Editing a minibinder against a Sel1 repeat protein

The starting design was a 64-residue minibinder that lay against its target, a Sel1 repeat family protein from Frankia canadensis, using its first and third helices. All structures and binding effects described here were computed, and none was measured.

Target sequence: MGDTDAMANLGLLLSTQWDPPDLAGARHWYERAADDGGHTGAMTNLGNLLADRWDPPDLPGARHWYERAAAVGDTDAMANLGLLLSTQWDPPDLAGARHWYERAAAVGDTDATANLGDRPRTT

Starting design: DEERERYYELLLEFIRKFSQDPEFQRRAVFKEFPEETKGLSDEEFKEFVRKNLPKIMKKHVEKQ

Predicted structure:
Amino acid sequence: MGDTDAMANLGLLLSTQWDPPDLAGARHWYERAADDGGHTGAMTNLGNLLADRWDPPDLPGARHWYERAAAVGDTDAMANLGLLLSTQWDPPDLAGARHWYERAAAVGDTDATANLGDRPRTT
Amino acid sequence: DEERERYYELLLEFIRKFSQDPEFQRRAVFKEFPEETKGLSDEEFKEFVRKNLPKIMKKHVEKQ
Repeated sequence: MGDTDAMANLGLLLSTQWDPPDLAGARHWYERAADDGGHTGAMTNLGNLLADRWDPPDLPGARHWYERAAAVGDTDAMANLGLLLSTQWDPPDLAGARHWYERAAAVGDTDATANLGDRPRTT
Repeated sequence: DEERERYYELLLEFIRKFSQDPEFQRRAVFKEFPEETKGLSDEEFKEFVRKNLPKIMKKHVEKQ
């Protein structure tokens, strides 16, 4: 177990199981996992945190982290980036959203249904 | 501050040990919840941990 996995797990625990949630702590540890070790799951979770749970939402930050995860093939990040660009971005970037949805479908074609069904944001 | 940073570092250390050391896992949980975990099967213990992990971690770290 790499130290970056423990950091990502701490981020997830703080954001989803802690009472009250510690979103600042979660962000910090996700950022450490992503920056120090390139932890792709942490990048996608950072995107979700910043878009959907941060107050006010940090949509440019969410886009940044989704783009980094998508660049290394994370299909959840691709789908969530498509959703961000089409439904949260102002003005909507429909061409960008279509691109990322098509990339997610192309990469996950053989496993698309199972992968899409497991993702918290794209189910 | 330094106290909050130390708190997070202790949580991180707990997660590393907890995920990699079954004996530590059993000892840490039993120390804080002896009556609730005495005699549990492996499956019952796993379920107790799943339901109570933040509470377990907080108690362990706050006693350091």

On binder helix 1, Y8 rested against target L14 and W29 and hydrogen-bonded to D22, while L11 met target L10 and W18. Binder L12 covered target A6, M7, L10 and W29, binder I15 lay against A6, N9 and L10, and binder R16 formed a salt bridge with D3. On helix 3, L53 and M57 touched target L13, P54 met Q17 and W18, and K58 also leaned on W18. Each step edited the working design, the best found up to that point, and was judged against it.

The first step combined E9Q and R16N in helix 1, after which the complex was predicted to be far less stable. E9 had only grazed target W29, whereas R16 had paired with target D3. The variant could not be placed on the target with confidence. A short, neutral asparagine cannot form a salt bridge, which is a plausible cause, although the two edits were not tested apart.

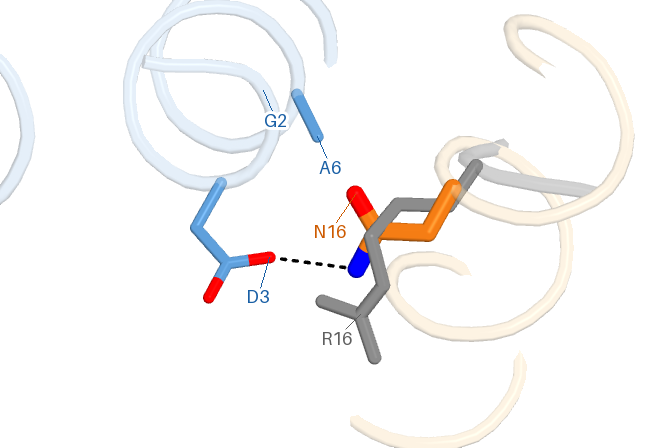
R16N near target G2, D3 and A6, with the old side chain in gray, the new one in orange and target residues in blue. Each close-up shows one of several predicted models, with close polar atoms joined by dashes; the text goes by what most predictions agree on, which may be fewer bonds.

When it came to S19N, also in helix 1, predicted binding got much worse. The serine had just brushed target M1, and with asparagine no reliable binding arrangement emerged. So faint a contact does not explain the loss, though asparagine is larger and generally less comfortable in a helix.

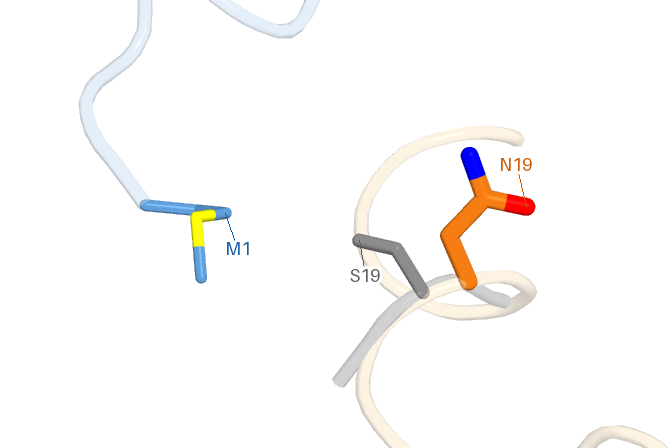
S19N beside target M1, with the variant laid onto the earlier design's pose.

For L12F in helix 1, binding was expected to rise. The leucine had covered target A6, M7, L10 and W29; the phenylalanine kept A6, M7 and W29 and reached D3 in place of L10. Nearby, binder Y8 settled against target D22 and left L14. The broad aromatic ring probably filled this largely nonpolar patch more fully. L12F entered the working design.

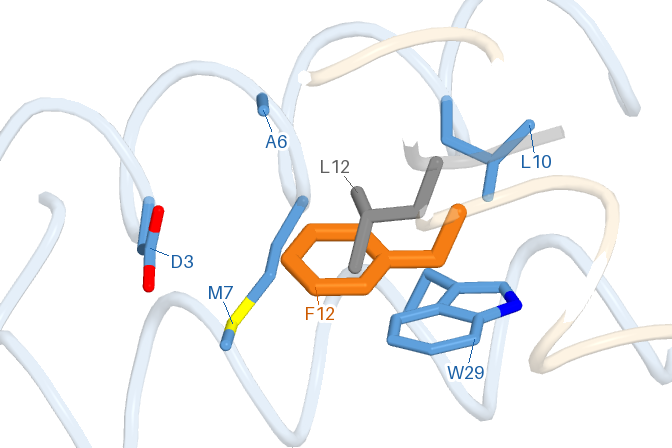
L12F among target D3, A6, M7, L10 and W29.

With I15Y and R16K in helix 1, predicted binding was far tighter than for the working design. With F12 present, I15 had made only light contact with target A6 and L10, whereas the tyrosine lay against A6 and N9. The lysine preserved the salt bridge to target D3. Elsewhere, binder Y8 gained target H28 and F12 gained L10, which binder L11 gave up. A ring with a polar tip plausibly suits a spot shared by an alanine and an asparagine, but the credit belongs to the pair. Both edits were carried forward.

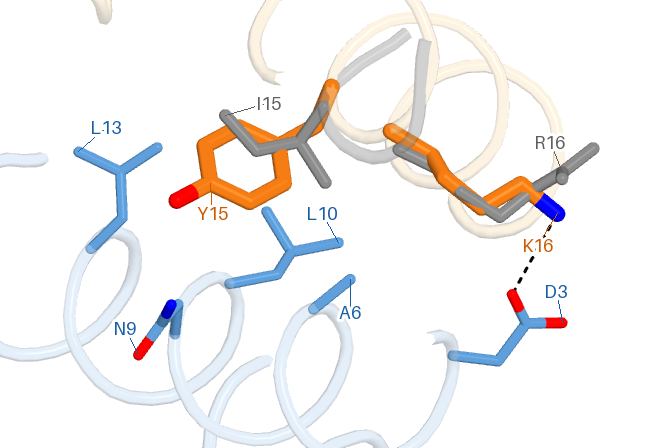
I15Y and R16K beside target D3, A6, N9, L10 and L13.

The computed verdict on E32D, in helix 2, was neutral for binding. Neither side chain held a lasting contact with the target, and the edit merely shortened an acid while keeping its charge. It was not retained.

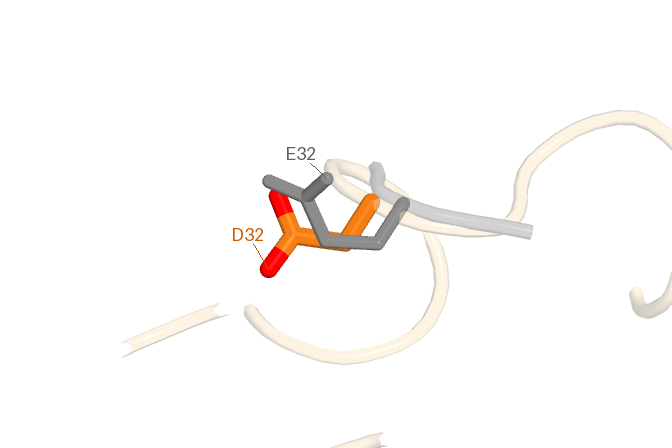
E32D, with no target residue near enough to draw.

The variant with T37V in a loop and K55E in helix 3 was predicted to bind about as well as the working design. One edit removed a hydroxyl and the other reversed a charge, but neither position engaged the target before or after. The working design stayed as it was.

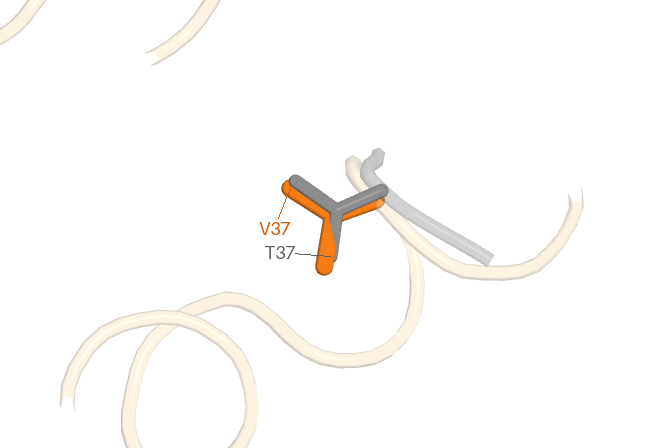
T37V, with no target residue within drawing range.

Following H60M in helix 3, the modelled complex was far less stable. Neither histidine nor methionine touched the target steadily, and the only change in contacts was that binder L11 picked up target L14. The contacts leave this result unexplained. The histidine may help hold the binder's own shape, and it was kept.

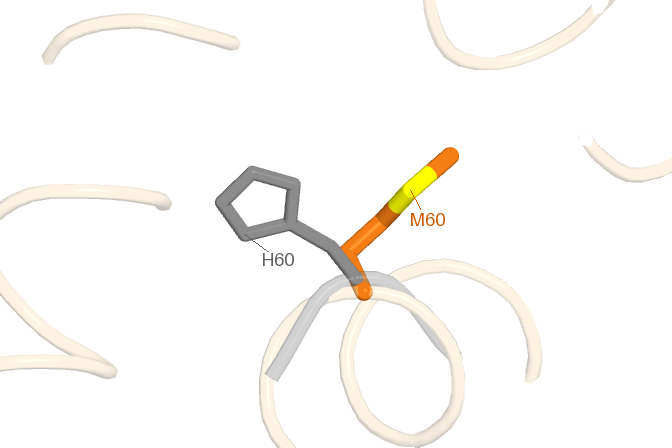
H60M, with no target residue close enough to show.

With E32D in helix 2 and K46E in helix 3 together, predicted binding stayed about where it was. Both positions remained clear of the target, which is probably why the added negative charge mattered little. Neither edit was adopted.

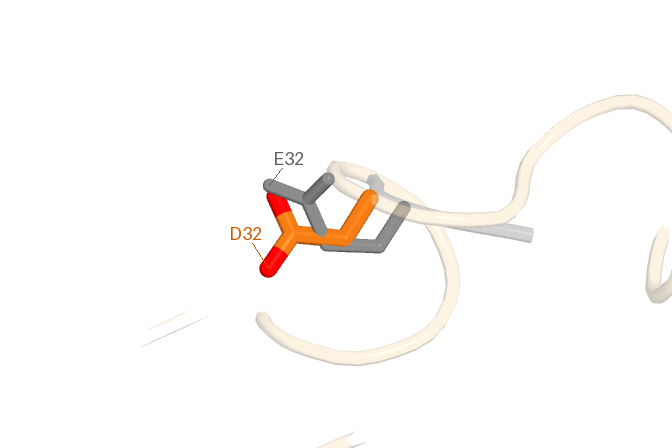
E32D, shown with no target residue in range.

For M57F in helix 3, binding was expected to fall. The methionine had come to span target L13 and W18, but the phenylalanine met only W18. Binder L11 also lost target W18, and binder P54 lost Q17. A flexible chain can bend between two neighbors, whereas the rigid ring seems to have disturbed the surrounding fit. Thus the side chain that helped at position 12 appeared unsuited to position 57, and M57 remained.

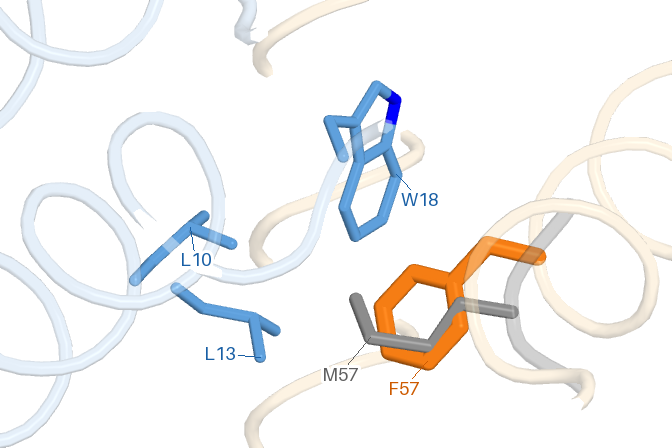
M57F next to target L10, L13 and W18.

K59R with H60M, both in helix 3, was predicted to bind more loosely than the working design. Neither position had a persistent target contact in either form, so the interface again offered no explanation. The loss was smaller than with H60M alone, but both variants lacking the histidine were predicted to suffer. The pair was set aside.

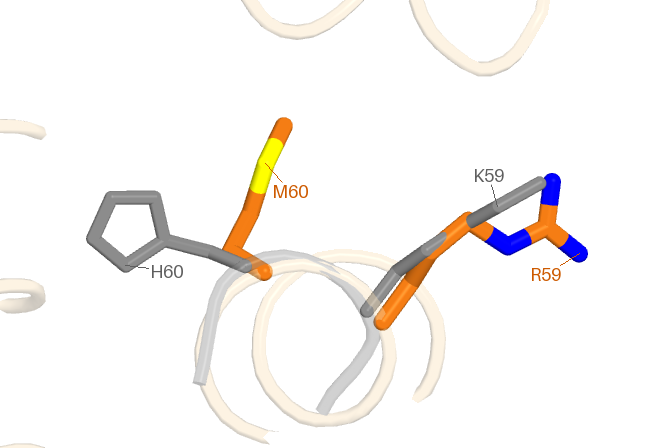
K59R and H60M, with no target residue near enough to draw.

Q20A, in helix 1, was judged neutral for predicted binding. The glutamine had no regular partner on the target, and neither did the alanine, so trimming the side chain apparently cost nothing. The working design kept Q20.

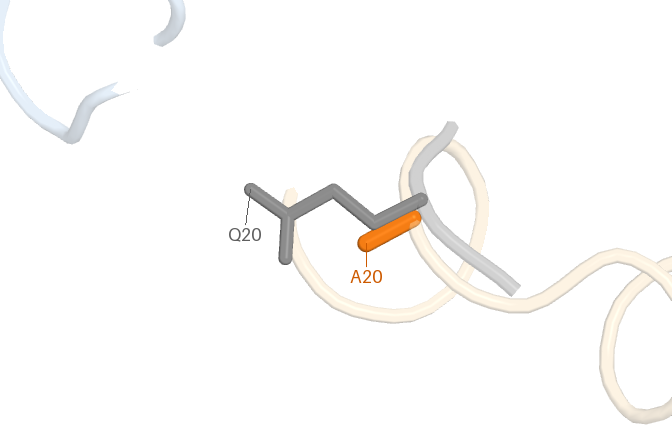
Q20A, with no target residue close enough to show.

The variant carrying E5D and F12S in helix 1 was expected to bind much less tightly than the working design. E5 had skimmed target H28, a touch the shorter aspartate lost. F12 had covered target D3, A6, M7, L10 and W29, of which the serine retained only W29. Leaving that nonpolar patch uncovered was the likelier cause, although the edits came together. Both were discarded.

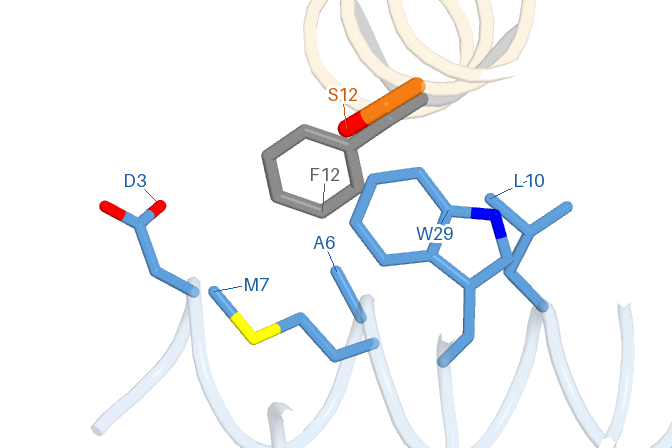
F12S facing target D3, A6, M7, L10 and W29.

After K31E in helix 2, the complex was computed to be about equally stable. Neither the lysine nor the glutamate engaged the target, so the charge reversal had no direct partner to affect. K31 stayed.

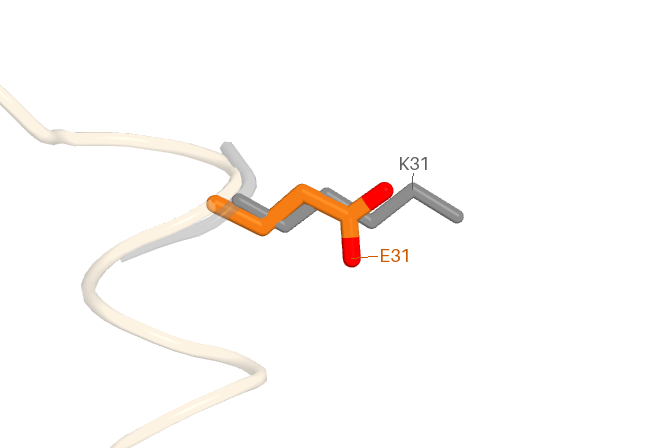
K31E, with no target residue within drawing range.

As for E5I in helix 1, predicted binding remained much the same. The glutamate's glancing contact with target H28 disappeared, and the isoleucine found nothing to replace it. That contact therefore seemed dispensable, which points further toward F12S as the source of the earlier loss. The edit was not kept.

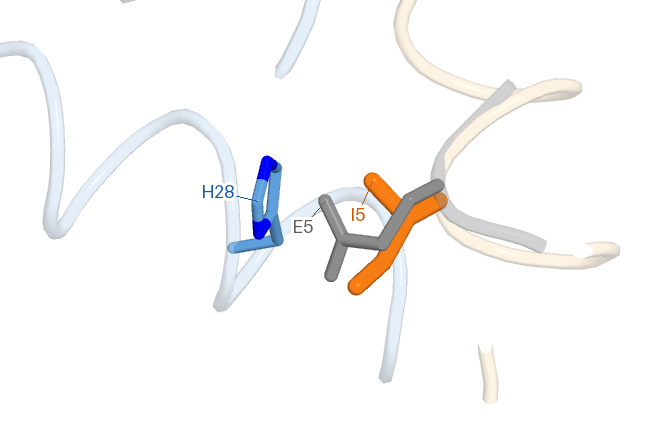
E5I near target H28.

For K46E alone, in helix 3, binding was expected to hold. The position made no steady contact with either charge, and the result agreed with that of the earlier pairing with E32D. The working design was unchanged.

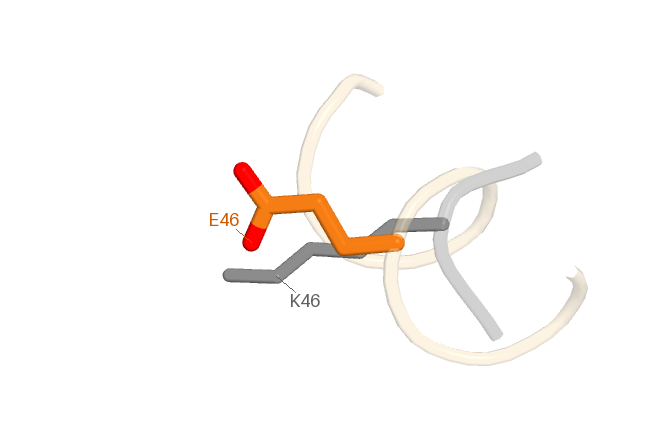
K46E, shown with no target residue in range.

D1S, in the loop at the binder's amino terminus, was nearly indistinguishable from the working design in predicted binding. Neither the aspartate nor the neutral serine held on to the target, and D1 was left in place.

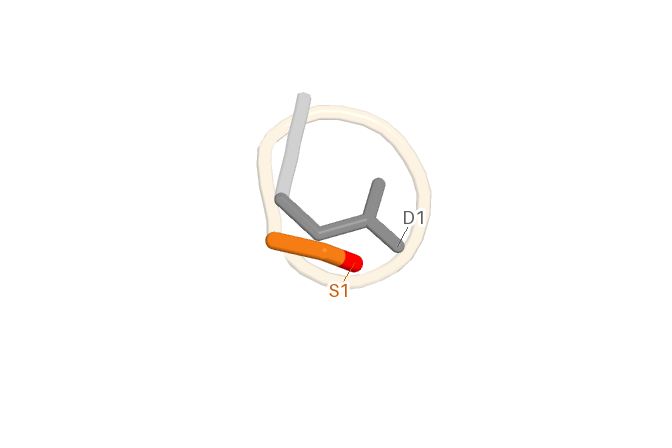
D1S, with no target residue near enough to draw.

The computed verdict on L11M with Y15N, both in helix 1, was strongly destabilizing for binding. L11 had rested on target W18, and Y15 on A6 and N9; the variant had no dependable placement on the target. Asparagine offers far less surface than tyrosine and methionine is more flexible than leucine, so either edit or both may have loosened the fit. Neither was carried forward.

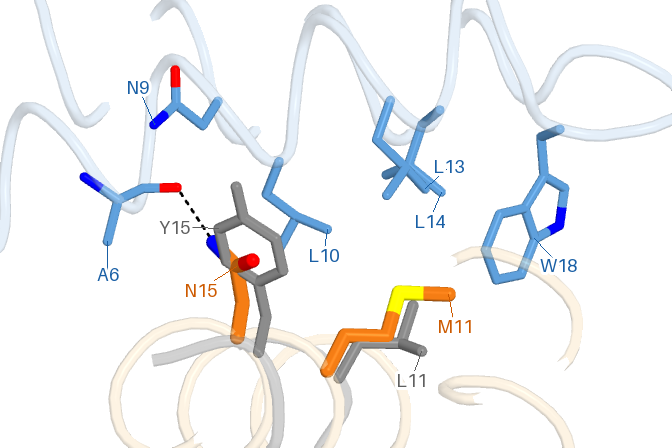
L11M and Y15N near target A6, N9, L10, L13, L14 and W18.

The best design overall carried L12F, I15Y and R16K. It was predicted to bind far better than the starting design, and its interface was modelled with confidence.

Final design: DEERERYYELLFEFYKKFSQDPEFQRRAVFKEFPEETKGLSDEEFKEFVRKNLPKIMKKHVEKQ

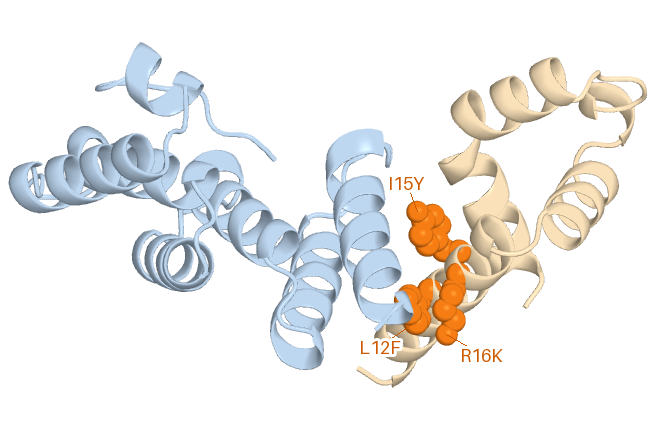
The final complex, with the target in pale blue, the binder in pale orange and the side chains that differ from the start as orange spheres.

For this target, the predictions favor a helix 1 with a large nonpolar ring at position 12, covering target A6, M7, L10 and W29 and reaching D3. They favor tyrosine at 15, against target A6 and N9, together with lysine at 16 to pair with D3. Two unchanged residues completed this face: Y8 hydrogen-bonded to target D22 and the backbone of G25 while lying against G25, H28 and W29, and L11 rested on W18. On helix 3, the predictions favor a flexible methionine at 57 between target L13 and W18. Its untested neighbors supplied further contacts, L53 with target L13, P54 with Q17 and W18, and K58 with W18.

The predictions argue against phenylalanine at binder position 57, asparagine at 19 and methionine in place of H60. Small polar residues at 12, 15 or 16 also look unfavorable, though each was tried only alongside another edit. The edits at 1, 20, 31, 32, 37, 46 and 55, like isoleucine at 5, made little predicted difference.